The target is an EthD domain-containing protein from Sphingobium.

Target sequence: MFKIMTLMKRKSGTSMQQLIDYYENTHSALGLKVWKEIGKAPKRYVRRYFRPMTFGTEQEDMGEAPEMPFDVAMELWFDSREDCEEFFRLGSAPPNGDLFAEDERRFLERDRSLMVVLEEHETDLSA

Starting minibinder sequence: MRSKEEMEEEAEFLLSLIKKYIGEEQAERAVEYLREKGSILNVDDLKEFVDDHFSVPSQSMLLSKLEEFIKRR

Backbone model:
Amino acid sequence: MFKIMTLMKRKSGTSMQQLIDYYENTHSALGLKVWKEIGKAPKRYVRRYFRPMTFGTEQEDMGEAPEMPFDVAMELWFDSREDCEEFFRLGSAPPNGDLFAEDERRFLERDRSLMVVLEEHETDLSA
Amino acid sequence: MRSKEEMEEEAEFLLSLIKKYIGEEQAERAVEYLREKGSILNVDDLKEFVDDHFSVPSQSMLLSKLEEFIKRR
Repeated sequence: MFKIMTLMKRKSGTSMQQLIDYYENTHSALGLKVWKEIGKAPKRYVRRYFRPMTFGTEQEDMGEAPEMPFDVAMELWFDSREDCEEFFRLGSAPPNGDLFAEDERRFLERDRSLMVVLEEHETDLSA
Repeated sequence: MRSKEEMEEEAEFLLSLIKKYIGEEQAERAVEYLREKGSILNVDDLKEFVDDHFSVPSQSMLLSKLEEFIKRR
């Protein structure tokens, strides 16, 4: 598997719940629609939303989340690097790139993003 | 402050990344955008094009590769 992760920050003045609602109900649906039209989709599409960890306190919902450098990690998985590259070529062809960019401006601070390729090392914990 | 020559090198590199990872159609649109801005290869104008037309993952990938190029120069 070839795996990428994009770390993103929500738009200033929005809550974590607003981020989750928009990404899950609107932006991810746009992604699925474009991928269906281009005939190319990731093997896995995952959004991982961050919550600050607190130990020994009852304030899990503090009203305002502490400032974090990123609020969400989005993962896309592919069979190979070549599949990933084709996916991005097709997904960036006009008007697809414009559609994604315009929608992202509604809920993300786009210049605060970072994309990485994942190199996974796993310890087998089975008996 | 980057020189004119440094900005031209950076623009040529970023354009090559667009060709390689995005495709010829967007590379052609990027070149046309630069022509409309006055025909000088200017990396800041090309970054504006990238911000206008590419998704967060694509933009982030291209700009990270450009930053690596600048640091190794």

All structures and binding outcomes described here are computed predictions, not laboratory measurements.

## Q26L + D51F

In binder helix 2, Q26 hydrogen-bonds to the backbone of target S92 and rests on P94. In helix 3, D51 forms a salt bridge with target R110. The Q26L + D51F variant is predicted to bind less favorably than the starting sequence, which remains the working design. Leucine keeps only the P94 contact, while phenylalanine lies against target R110 and D111. The added packing probably fails to repay the lost polar bonds, though either mutation could be responsible.

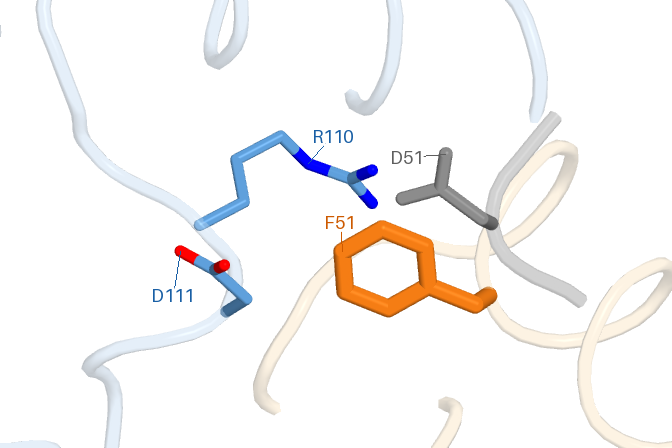
D51F beside target R110 and D111, with the old side chain gray, the new one orange and target residues blue. In every panel, a dashed line is a polar contact in that particular model; the text counts only contacts that most of the models share.

## V56E

V56, in binder helix 4, nestles against target M8, E104 and R110, and its backbone hydrogen-bonds to E104. The V56E variant is predicted to be a far weaker binder than the working design. No reliable bound arrangement emerges, plausibly because a carboxylate is costly to bury beside the acidic E104.

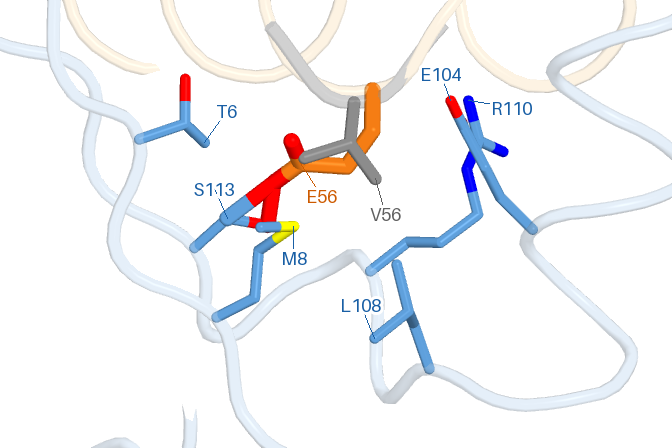
V56E among target M8, E104 and R110.

## V56A

V56A trims the same valine where it meets target M8, E104 and R110. Predicted target engagement improves, and the mutation enters the working design. Alanine gives up the packing but retains the backbone bond to E104. Binder P57 now reaches target T6, while binder S58 loses its hydrogen bond to target S92. A smaller side chain may let helix 4 settle more comfortably.

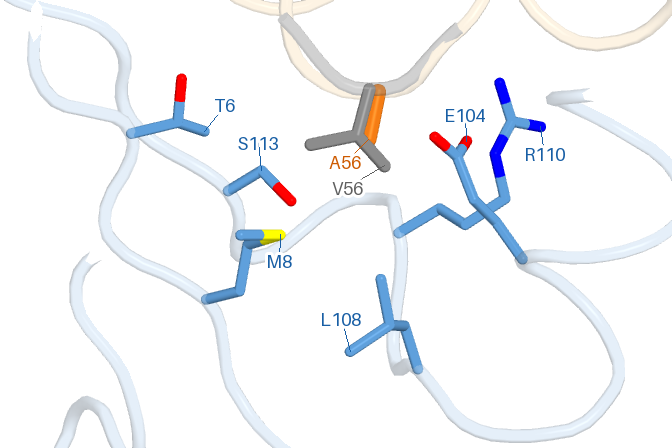
V56A among target T6, M8, E104 and R110.

## Y21H

Y21, in binder helix 1, only grazes target E85 and R89. In the modelled complex, the Y21H variant binds far less favorably than the working design. Histidine merely brushes R89, and the interface rearranges: binder K20, I22 and E25 lose contacts as the loop at F54 and S55 gains others. Tyrosine may help position the helix despite its sparse contacts.

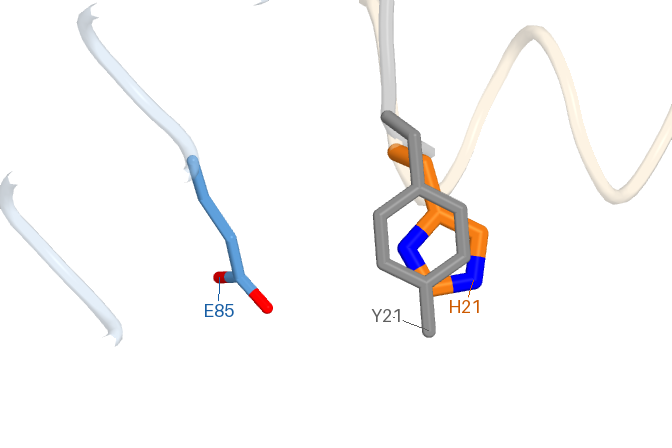
Y21H beside target E85.

## R29W + S58P

R29, in binder helix 2, lies on target P94 and pairs with D98, while binder S58, in helix 4, skims target F88 and S92. The R29W + S58P variant is a weaker predicted binder than the working design. Tryptophan keeps the P94 contact and proline meets F88, but the salt bridge disappears, along with contacts from binder K20, I22 and E25. Either the missing charge or proline's constrained backbone could explain the loss.

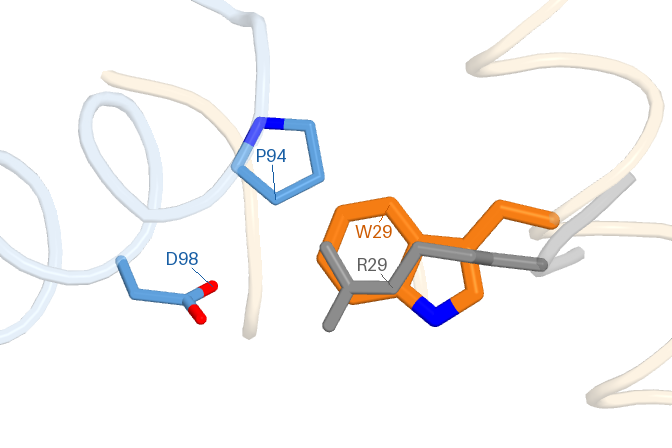
R29W beside target P94 and D98.

## P57F

P57F replaces the proline in binder helix 4 that sits against target T6 and F88. Computed target engagement falls sharply. Phenylalanine contacts target I4, F88 and M115, but binder S60 loses its bond to target S113 and its packing on L114. The bulky ring probably displaces the helix.

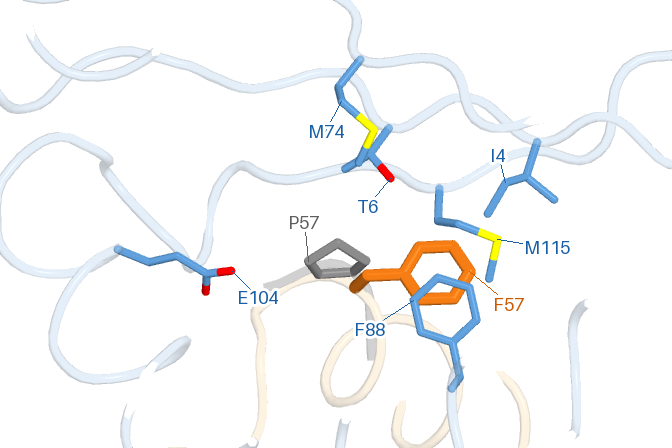
P57F among target I4, T6, F88 and M115.

## E25K + D52M

E25, in binder helix 2, touches target P94, and the backbone of binder D52, in helix 3, hydrogen-bonds to target R105. In the computed complex, the E25K + D52M variant binds about as favorably as the working design, and it is not adopted. Lysine still touches P94, whereas methionine loses the bond and only skirts target D98, A101 and R105. Neither acidic side chain seems essential, unless opposing effects cancel.

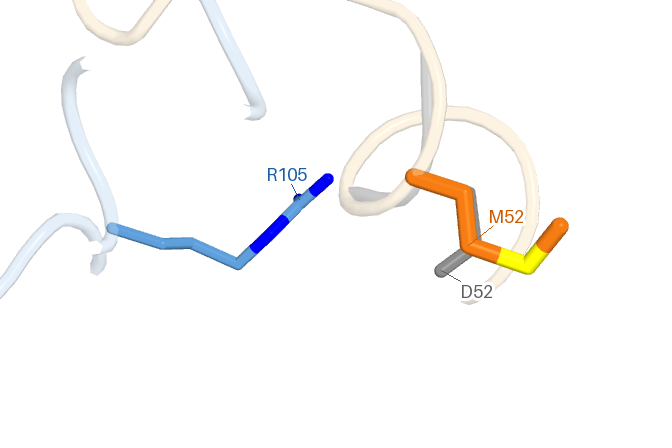
D52M beside target R105.

## H53Y

H53, in binder helix 3, holds target D98 through both backbone and side-chain hydrogen bonds. The H53Y variant is expected to be a much weaker binder than the working design. It cannot be placed on the target with confidence. Tyrosine is longer and probably cannot reproduce histidine's bonding geometry.

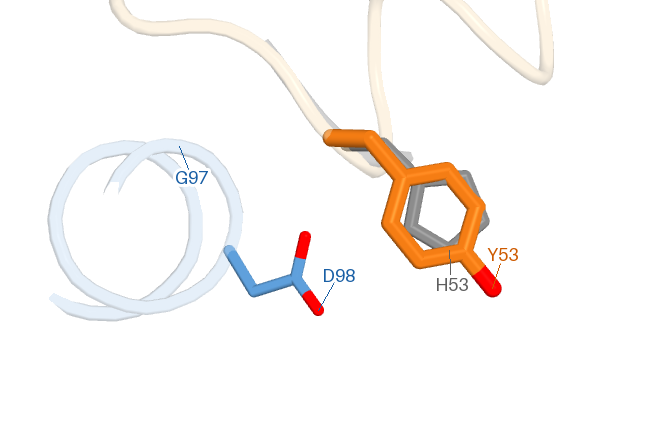
H53Y beside target G97 and D98.

## E25L + P57L

E25L + P57L puts leucine where binder E25 meets target P94 and where binder P57 meets target T6 and F88. Predicted target engagement is reduced. Those contacts survive, and L57 adds target M74 and M115, but binder S60 slips off target L114. The same loss accompanies P57F, suggesting that bulk at position 57 disturbs the helix, although E25L may contribute.

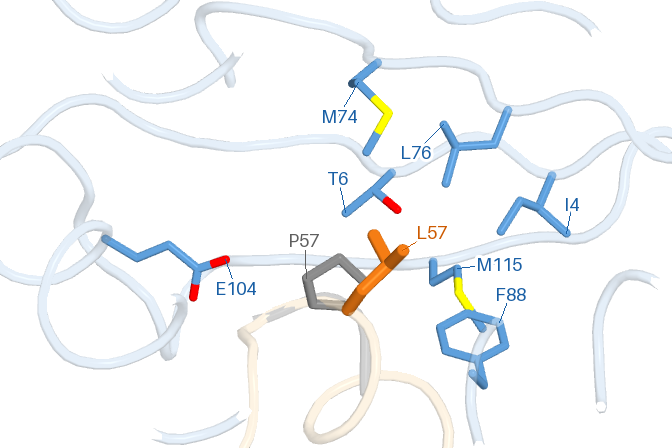
P57L among target T6, M74, F88 and M115.

## Y21W

Y21W enlarges the helix 1 ring that lightly touches target E85 and R89. This variant is expected to bind less favorably than the working design. Tryptophan presses against target E85 and F88, but binder I22 and Q26 lose their hold on target S92. As with histidine, changing the ring appears to shift neighboring contacts.

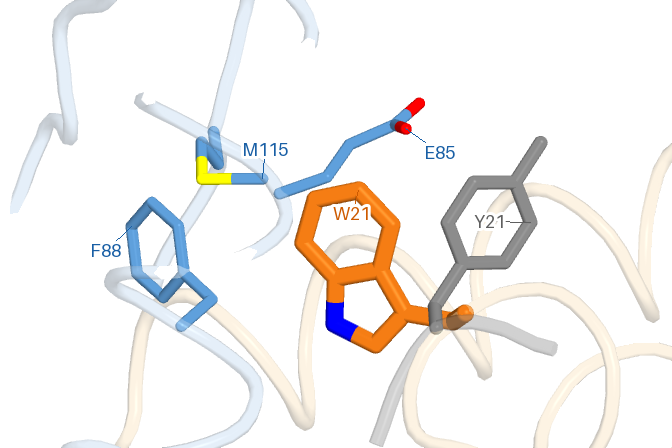
Y21W beside target E85, F88 and M115.

## S60K

S60, in binder helix 4, hydrogen-bonds to the target backbone at S113 and M115 and fits against S113 and L114. The S60K variant is predicted to be a far weaker binder than the working design. No dependable binding geometry is found. Lysine is likely too long for a site where a small hydroxyl meets the backbone at close range.

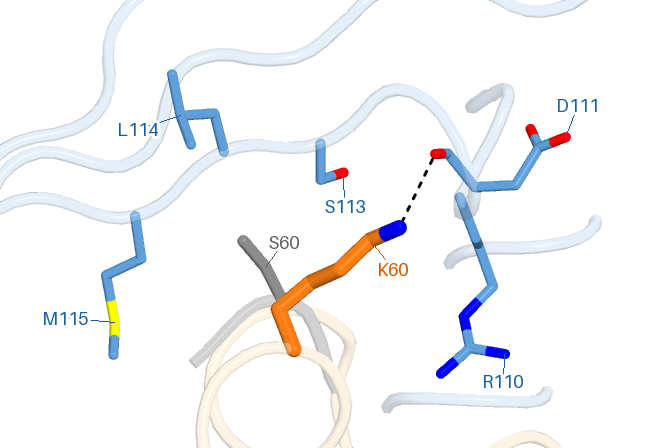
S60K beside target S113, L114 and M115.

## Q26S + S55K

Q26S + S55K shortens the binder glutamine that bonds to target S92 and lengthens the loop serine resting on target F100. Computed target engagement is greatly reduced. The binder's placement becomes uncertain. Serine may fall short of S92, or lysine may force a charge against an aromatic surface, but the two effects cannot be separated.

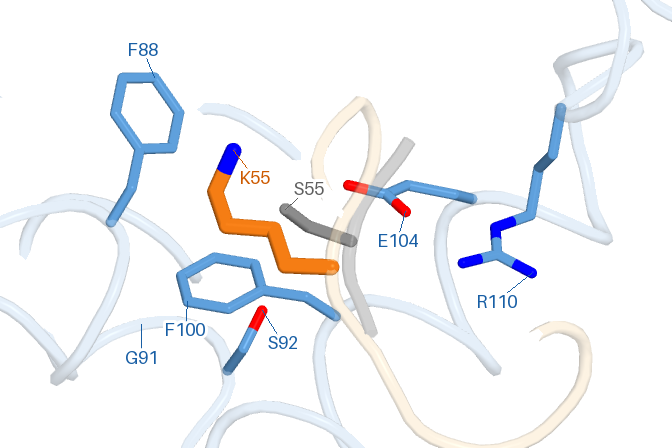
S55K among target F88, S92, F100 and E104.

## Q59V

Q59, in binder helix 4, makes only glancing contact with target R110 and D111. The Q59V variant is predicted to bind more favorably and becomes the working design, retaining V56A. Valine just brushes R110, so the contacts do not explain the gain.

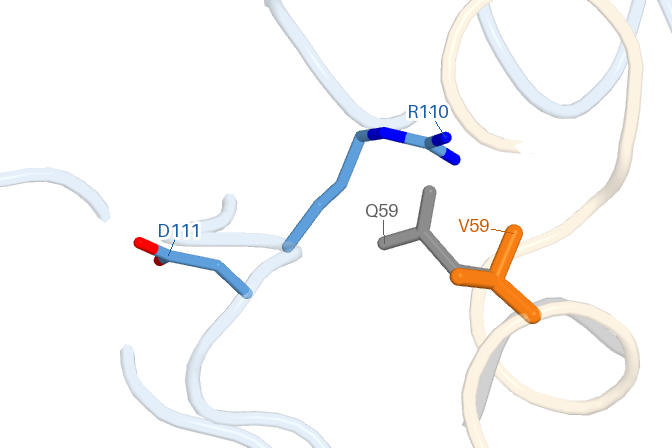
Q59V beside target R110 and D111.

## A56S

Binder A56 engages target E104 through a backbone hydrogen bond. The A56S variant is expected to be a much weaker binder than the working design. It yields no trustworthy complex. Taken with valine and glutamate, this suggests that position 56 needs to be nonpolar and is best kept small, perhaps because a polar group sheds water here without finding a partner.

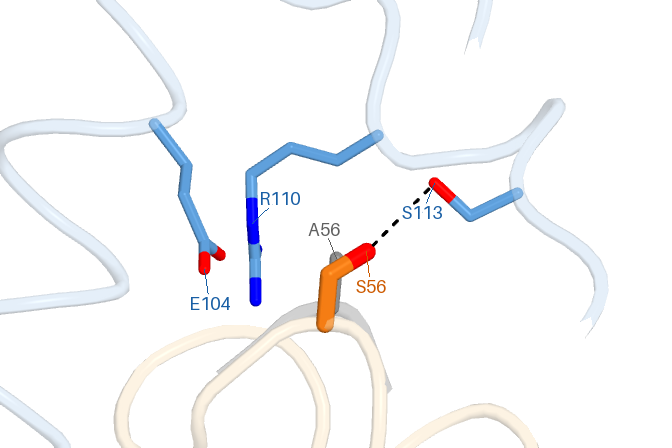
A56S among target E104, R110 and S113.

## D51K + S55Q

D51K + S55Q reverses the binder charge paired with target R110 and enlarges the loop serine against target F100. Predicted target engagement drops steeply. K51 forms a salt bridge with target D111 instead and loses its backbone bond to R105, while Q55 contacts target F88 and F100. The new ion pair may be a poor substitute, or glutamine may crowd the loop.

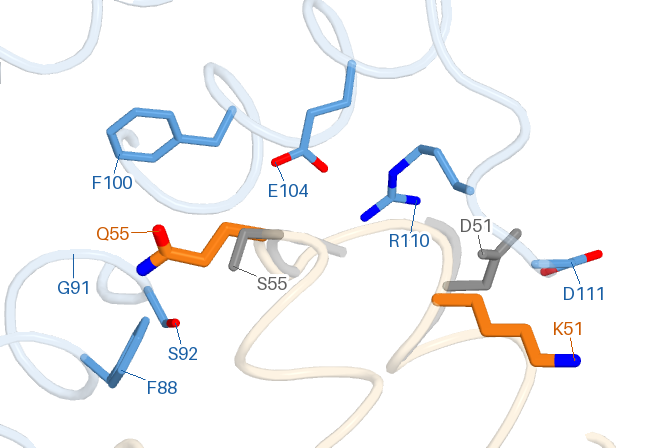
D51K + S55Q among target F88, F100, R110 and D111.

## I22M + Q26N

I22, in binder helix 1, leans on target S92, while binder Q26 bonds to that residue's backbone and touches target P94. The I22M + Q26N variant is predicted to bind more favorably, and both mutations join the working design. The new residues preserve these contacts, and binder F54 now also rests against S92. A flexible methionine and a shorter amide may allow a closer fit, though neither can be credited alone.

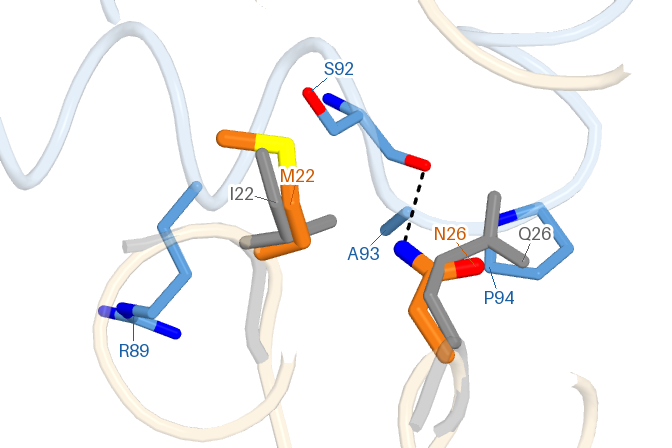
I22M + Q26N beside target R89, S92, A93 and P94.

## What the target favors

The best design carries I22M + Q26N + V56A + Q59V. It is predicted to bind far better than the starting sequence, with a confidently modelled interface.

Final sequence: MRSKEEMEEEAEFLLSLIKKYMGEENAERAVEYLREKGSILNVDDLKEFVDDHFSAPSVSMLLSKLEEFIKRR

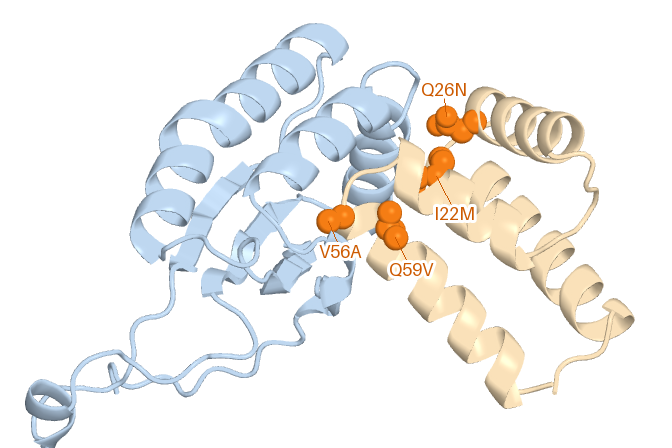
The final complex, with the target pale blue, the binder pale orange and the mutated side chains as orange spheres.

The predictions favor compact residues where the binder's loop and helix 4 approach the target: a small nonpolar A56 at target E104, P57 against T6 and F88, and the hydroxyl of S60 at the M115 backbone. Binder S55, on target F100, probably also needs to stay small. Valine is preferred to glutamine at binder position 59, for reasons that remain unclear.

Around this center, the favored design keeps well-matched polar partners. Binder H53 and R29 engage target D98, binder D51 pairs with target R110, and an amide at binder position 26 bonds to the backbone of target S92. Among these, only H53 is tested alone. Binder Y21, M22 and F54 supply packing at target E85 and S92.

The predictions argue against polar side chains at binder position 56, bulk at 57 or 60, and the ring exchanges tried at 21 and 53. Extra packing generally brings no predicted benefit when it displaces an established salt bridge or the close fit of a neighbor.